The nanobody covered a largely nonpolar surface on a globin from Alphaproteobacteria, where an N-terminal stretch rich in proline and alanine ran alongside several helices. All structures and binding changes described here were computed from predicted interfaces, and none was measured.

Target sequence: MTVEVATKAPAAPTPFELFGGAVAVRKLVDRFYDLMEGDPDYAALRALHAADLDPMRDSLTGFLIAWLGGPRDWFDARPGGPCVMSMHRKVAIDSTVADQWLFAMSRALDSCAIDAPLRSAIITAFTRMAGGMVNR

Starting nanobody: QWQLVESGGGLVQAGGSLRLSCTASGFTDIPLLTAWYRQTAGNEREWVAFILFSGKPRYAKSVKGRFTISRDNAKNTVYLQMNSLKPEDTAVYYCATTTLDPDSPSPEHWGQGTPVTVSS

The two are predicted to dock like this:
């Protein structure tokens, strides 16, 4: 019997694949930070960030890719398993900042070409994530 | 705790039909999709079908046109209607639900499996 490398049957998609892959995640992140920079409704949130947002665009994109079940490069580059919540402990985050983060992210998501149940699931998860960061 | 319970397996003659059920309870995560897989002895699990929480289904080529996946949100149950069954459909059938969790990437939750035997 000859053993040939067989192509595995497709698996159910990951949330990363349902979202549209890395290009779609980068577009979401860019829209989020564009809102943060350009809309005074997010001023408290903006004030916590450096003048140059490009490093944050890269880092958040990498995190969300891995979190949605895509490539795990972001986690692999951070040995010791950093939790997103623990990375924010040094920053004073109140409910105003968390609300601004969630609202800006929700607006960014509205421009993404994903179905409503996926958007709703992501919003719910972001809501828990933002709520867990509040430390004041 | 997430629990997924499959049911509806059994013995059926070729050409017959079975309806599998996958009922979820105890979940706090947001479900995105539920999938059916099947496995024969000594082989890797094979994807059969999935249904998004929105109700949009997708099927493997080997079952398209014979199997139908559907969901009843009121009962937290996903069904796999299997028609025109063949001996090749003999397997243990598993359901799995994909969720999002703020603390970990996209966990899957698996049921215990329900055996299906299609006799010639």
């Amino acid at each position: 019997m000859t053993v040939e490398v067989a192509t595995k049957a497709p698996a159910a998609p990951t949330p990363f694949e349902l979202f549209g892959g890395a290009v779609a995640v980068r577009k979401l992140v860019d829209r989020f930070y564009d809102l943060m920079e350009g809309d005074p409704d997010y001023a408290a949130l903006r004030a916590l960030h450096a003048a140059d947002l490009d490093p944050m665009r890269d880092s958040l994109t990498g995190f969300l890719i891995a979190w949605l079940g895509g490539p795990r490069d972001w986690f692999d580059a951070r040995p010791g398993g950093p939790c997103v919540m623990s990375m924010h402990r040094k920053v004073a985050i109140d409910s105003t900042v968390a609300d601004q983060w969630l609202f800006a992210m929700s607006r960014a998501l509205d421009s993404c070409a994903i179905d409503a149940p996926l958007r709703s699931a992501i919003i719910t998860a972001f809501t828990r994530m933002a709520g867990g960061m509040v430390n004041r | 705790q997430w629990q997924l319970v499959e049911s509806g397996g059994g013995l059926v003659q070729a050409g017959g039909s079975l309806r599998l059920s996958c009922t979820a309870s105890g979940f706090t995560d947001i479900p995105l999709l539920t999938a059916w897989y099947r496995q024969t002895a000594g082989n890797e699990r094979e994807w059969v079908a999935f249904i998004l929480f929105s109700g949009k289904p997708r099927y493997a080529k080997s079952v398209k046109g014979r199997f139908t996946i559907s969901r009843d949100n009121a009962k937290n149950t996903v069904y796999l209607q299997m028609n025109s069954l063949k001996p090749e459909d003999t397997a243990v059938y598993y359901c799995a639900t994909t969720t999002l969790d703020p603390d970990s990437p996209s966990p899957e939750h698996w049921g215990q499996g329900t055996p299906v035997t299609v006799s010639s």

Each design was built from the best one so far, the incumbent, and compared with it. Numbering is sequential along each chain rather than by an antibody scheme, and CDR1 to CDR3 are the binder's variable loops.

## Design 1: L32Y

The predicted effect of L32Y on affinity was detrimental. Leu32, in CDR1, had nestled against the target's Pro15, Leu118 and Ala121, whereas the tyrosine variant could not be placed reliably. A rigid ring with a polar tip may have been too bulky for this nonpolar patch.

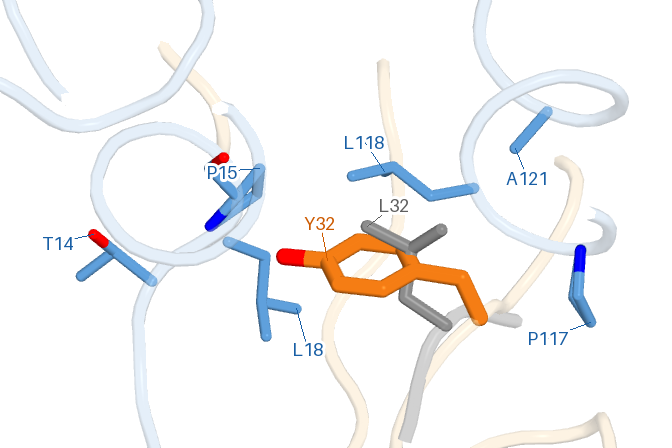
L32Y near target Pro15, Leu118 and Ala121, with the old side chain gray, the new one orange and target residues blue. Each close-up shows one of several predicted models, with close polar atoms joined by dashes; some don't hold up in repeat predictions, and the text doesn't count them.

## Design 2: L33M

The L33M variant showed reduced binding in the prediction. Leu33, also in CDR1, had rested on the target's Pro13, and with methionine no dependable complex emerged. Both side chains are nonpolar and similar in volume, which suggested that shape or flexibility mattered here.

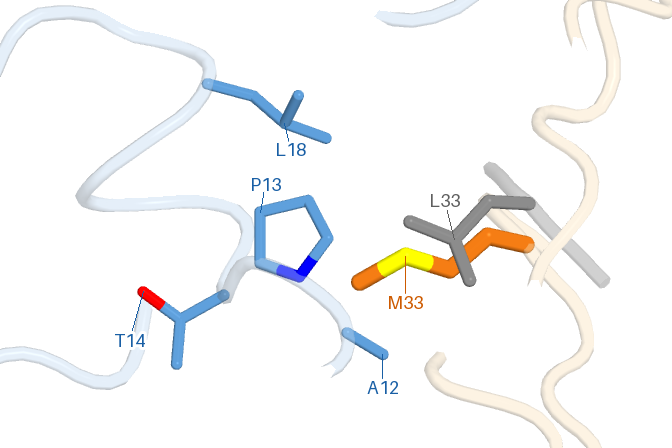
L33M beside target Ala12, Pro13 and Leu18.

## Design 3: P102A, S104R and S106N

Against the incumbent, the CDR3 combination of P102A, S104R and S106N was expected to roughly tie on binding, and it was not kept. Pro102 had lain against the target's Arg128 and Met129, and Ser104 had grazed its Trp67. The binder's Ser106 had touched target Pro15 and hydrogen-bonded to the backbone of Trp67, Leu68 and Gly69.

The variant sat differently, with a backbone hydrogen bond from Ala102 to the target's own Ser106 and no consistent partner for Arg104 or Asn106. A similar outcome thus concealed a different interface.

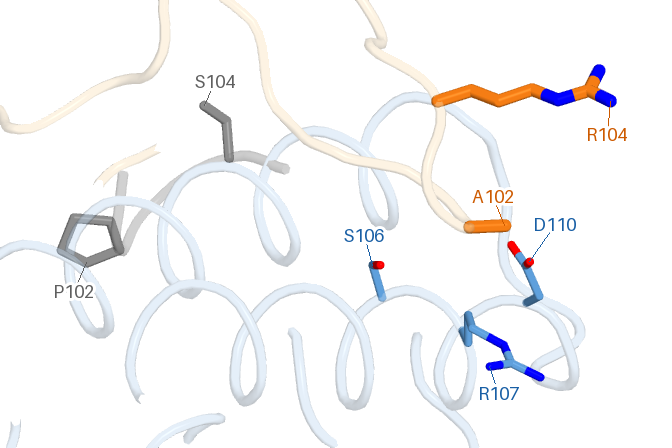
P102A and S104R near target Ser106, Arg107 and Asp110, with the old binder laid onto the new pose.

## Design 4: L33F

For L33F, the prediction was weaker binding. Leucine's contact with the target's Pro13 gave way to an uncertain placement of the binder. A flat, wide phenylalanine ring presumably fitted poorly beside the N-terminal stretch, despite offering more nonpolar surface.

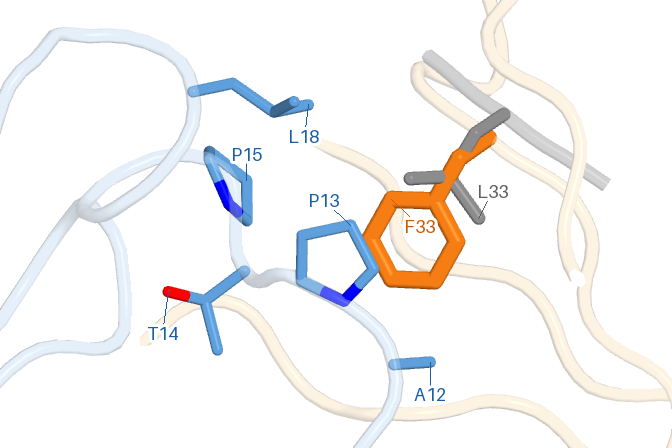
L33F beside target Ala12, Pro13, Pro15 and Leu18.

## Design 5: D101F

The computed effect of D101F on affinity was severely detrimental. Asp101, in CDR3, had made a backbone hydrogen bond to the target's Trp67, and the variant had no trustworthy binding arrangement. Phenylalanine has the same backbone atoms, so that contact alone did not explain the loss, though the ring may have disturbed the loop.

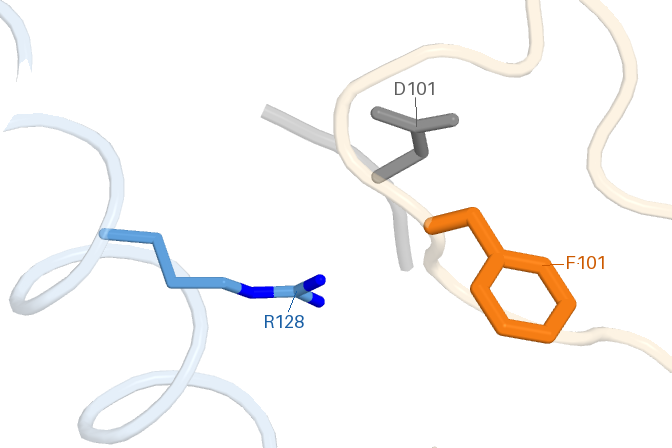
D101F near target Arg128, with the variant laid onto the earlier design's pose.

## Design 6: L33V and A35L

The variant carrying L33V and A35L showed greatly reduced binding in the model. In CDR1, Leu33 had met the target's Pro13, while Ala35 had only brushed its Ala12. The new complex was too uncertain to interpret. Enlarging residue 35 could have caused crowding, but this design alone could not separate the two substitutions.

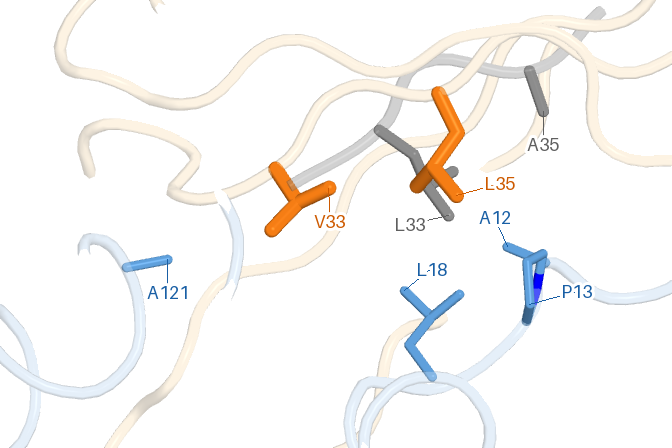
L33V and A35L with target Ala12, Pro13, Leu18 and Ala121.

## Design 7: L32F, A35Y and P102I

Against the incumbent, L32F, A35Y and P102I together were predicted to lose on binding. Leu32 had contacted the target's Pro15, Leu118 and Ala121, Ala35 had skimmed its Ala12, and Pro102 had leaned on its Arg128 and Met129. No reliable arrangement replaced these contacts. Either added ring in CDR1, or the loss of proline's rigidity in CDR3, could have been responsible.

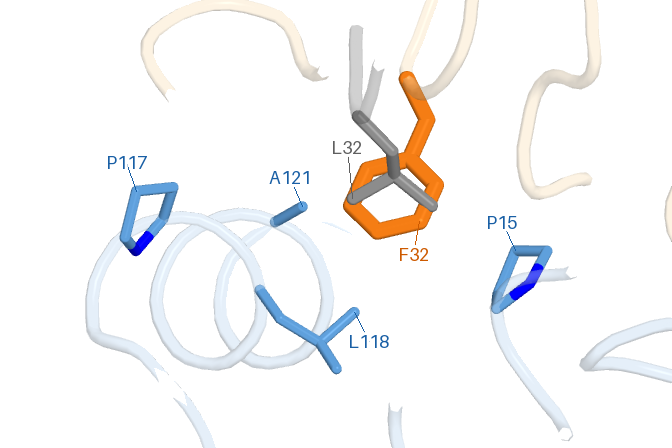
L32F among target Pro15, Pro117, Leu118 and Ala121.

## Design 8: L33V

For L33V alone, the prediction was enhanced binding, and this design became the incumbent. Valine, one carbon smaller than leucine, still reached the target's Pro13. The unchanged partner left the gain unexplained, although a compact side chain may have fitted more easily. The result also pointed to A35L as the likely problem in design 6.

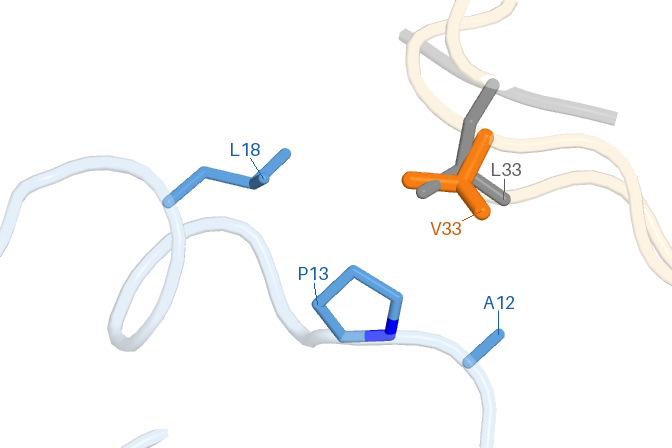
L33V beside target Ala12, Pro13 and Leu18.

## Design 9: V33I

The modelled effect of V33I on affinity was strongly detrimental. Val33 had sat against the target's Pro13, but the isoleucine variant found no convincing position. Isoleucine branches next to the backbone as valine does and adds just one carbon. Taken with the leucine, methionine and phenylalanine results, this suggested a site sensitive to exact shape.

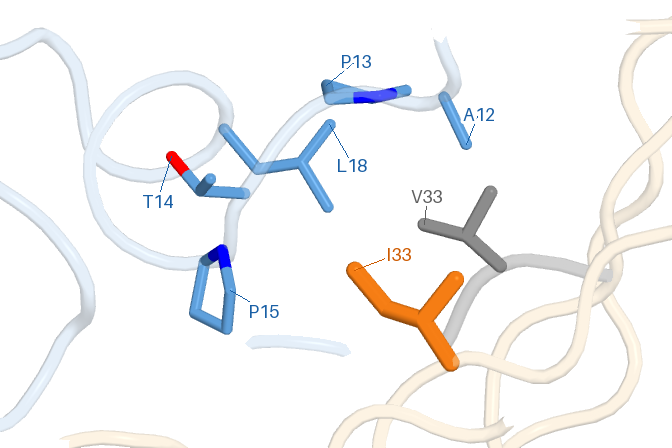
V33I beside target Ala12, Pro13, Thr14 and Leu18.

## Design 10: L32I, S104R and P107Y

The variant combining L32I, S104R and P107Y showed improved predicted binding, and all three were carried forward. Ile32 kept the target's Pro15 and Leu118 but let go of Ala121. In CDR3, Arg104 only grazed target Trp67, as serine had, and residue 107 had no stable partner before or after.

Elsewhere, the binder's Thr28 gained a backbone hydrogen bond to target Arg128, and its Ile30 shifted from target Ser120 toward Thr124 and Ala125. Val33 eased off target Pro13, and Leu100 off target Leu68. The gain may have come from this resettling, but no single substitution could be credited.

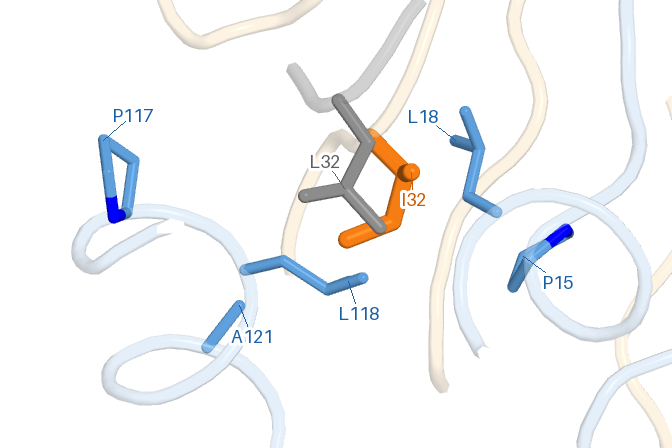
L32I among target Pro15, Leu18, Leu118 and Ala121.

## Design 11: L100R

Against the incumbent, L100R was expected to lose heavily on binding. Leu100, in CDR3, had been surrounded by the target's Pro15, Trp67, Ala121 and Ile122. The variant docked differently, with Arg100 forming a salt bridge to target Asp110 while lying against the similarly charged Arg119. Burying a charge in the original nonpolar site was probably too costly, and the new salt bridge did not compensate.

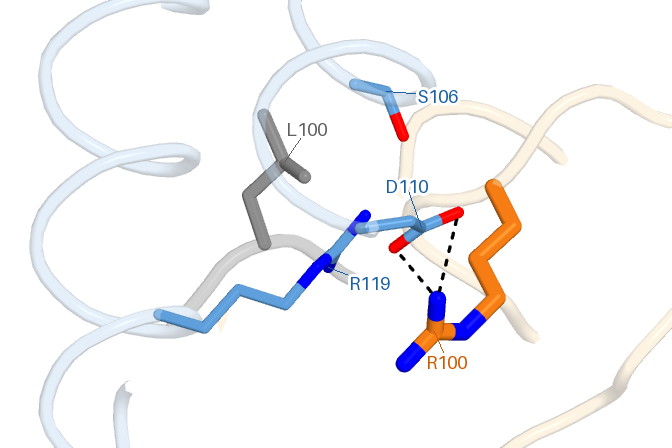
L100R near target Ser106, Asp110 and Arg119, with the old binder laid onto the new pose.

## Design 12: I30M and S106W

For I30M with S106W, the prediction was much weaker binding. Ile30, in CDR1, had lain along the target's helical Ala121, Thr124 and Ala125. The binder's Ser106 had touched target Pro15 and Leu68 and shared a backbone-to-backbone hydrogen bond with Trp67. The variant's placement was unresolved. Such closely paired backbones may leave little room for tryptophan, though methionine could also have contributed.

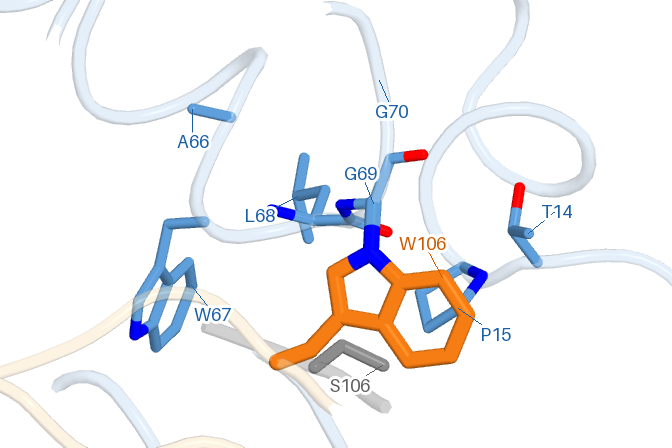
S106W beside target Pro15, Trp67, Leu68 and Gly69.

## Design 13: I30L and S106E

The predicted effect of I30L with S106E on affinity was sharply detrimental. The same helix packing and backbone pairing were at stake, and again no credible complex formed. Leucine moved the branch point at residue 30, while glutamate brought length and charge to a position beside nonpolar target residues. Either might have spoiled the fit.

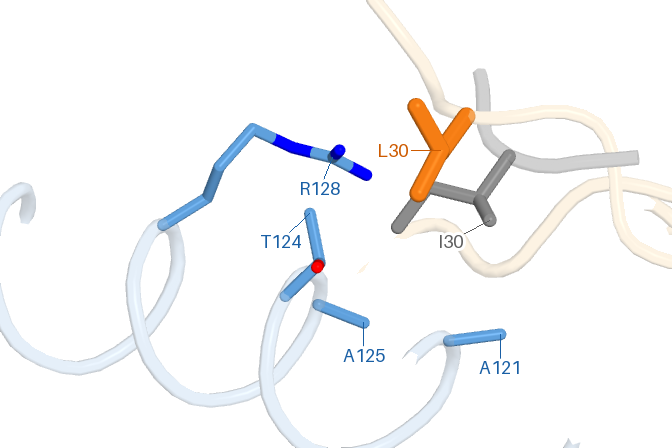
I30L along target Ala121, Thr124, Ala125 and Arg128.

## Design 14: F50H

The F50H variant showed improved computed binding and became the incumbent. In CDR2, histidine lay against the target's Ala12 and Pro13 just as phenylalanine had, so the contacts did not account for the gain. A smaller, more polar ring may have better suited a loop whose backbone groups need water or other polar partners.

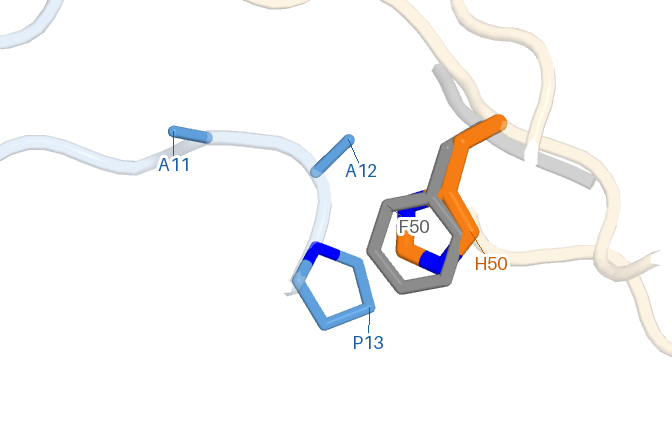
F50H beside target Ala11, Ala12 and Pro13.

## Design 15: V33L and D101R

Against the incumbent, V33L with D101R was predicted to win on binding, and both were kept. Val33 had by then only a faint contact with the target's Ala12 and Pro13, and the longer leucine restored packing on Pro13. Arg101 preserved the backbone hydrogen bond to target Trp67, while the binder's Pro102 and Arg104 gained their own to that residue. Framework Trp47 also reached target Ala12.

The preferred side chain at residue 33 may have changed as the interface resettled, or arginine may have outweighed a cost of leucine. The pair left this undecided.

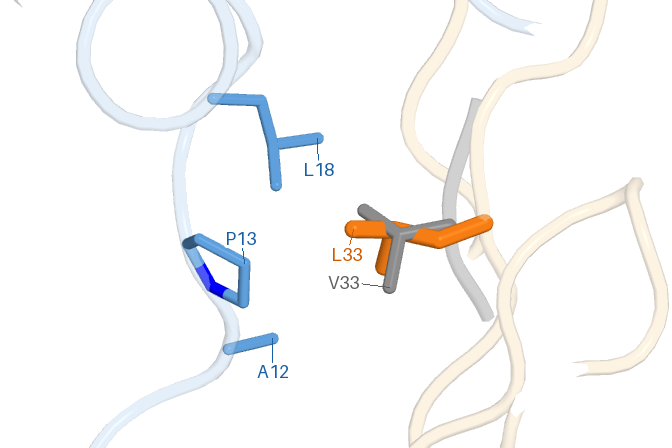
V33L beside target Ala12, Pro13 and Leu18.

## Design 16: H50M and R104I

For H50M with R104I, the prediction was a large drop in binding. Met50 retained histidine's contacts with the target's Ala12 and Pro13, but Ile104 merely brushed target Trp67, where Arg104 had made a backbone hydrogen bond. The binder's Pro102 lost its bond to Trp67 too, and its Leu33 and Leu52 came away from target Pro13 and Leu18, respectively. All three loops seemed to loosen, though neither substitution could be blamed alone.

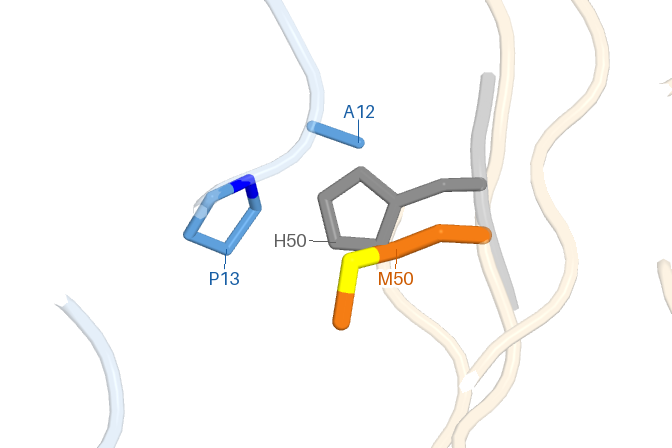
H50M beside target Ala12 and Pro13.

## What the predictions favored

Design 15 was the best overall, with far better predicted binding than the start and a confidently modelled interface. It carried L32I, F50H, D101R, S104R and P107Y, with residue 33 back at leucine.

Final nanobody: QWQLVESGGGLVQAGGSLRLSCTASGFTDIPILTAWYRQTAGNEREWVAHILFSGKPRYAKSVKGRFTISRDNAKNTVYLQMNSLKPEDTAVYYCATTTLRPDRPSYEHWGQGTPVTVSS

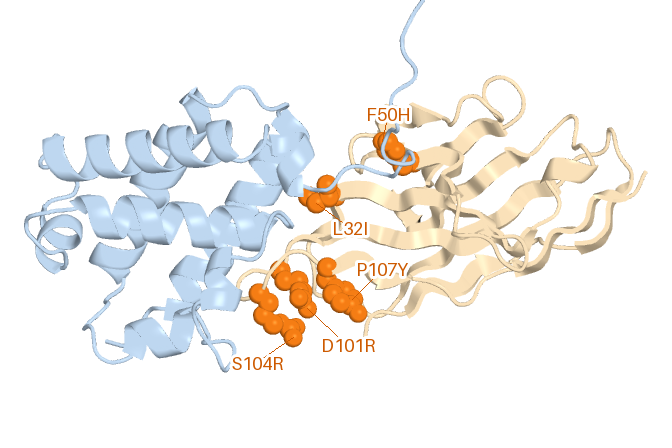
The final complex, with the target pale blue, the binder pale orange and side chains that differ from the start as orange spheres.

The predictions favored aliphatic side chains against the target's helices: the binder's Leu100 among Pro15, Trp67, Ala121 and Ile122, its Ile32 on Pro15, and its Ile30 along Ala121 to Arg128. Against the N-terminal stretch, they favored histidine at binder position 50 and leucine or valine at 33, supported by the unchanged framework residues Tyr37 and Trp47. Around target Trp67, they favored a CDR3 able to make backbone hydrogen bonds, here with Arg101, Pro102, Arg104 and a small Ser106.

They disfavored arginine at binder position 100, phenylalanine at 101, tyrosine at 32, and methionine, phenylalanine or isoleucine at 33. On the weaker evidence of combined substitutions, they also argued against enlarging Ala35, replacing Ile30, or adding bulk or charge at 106.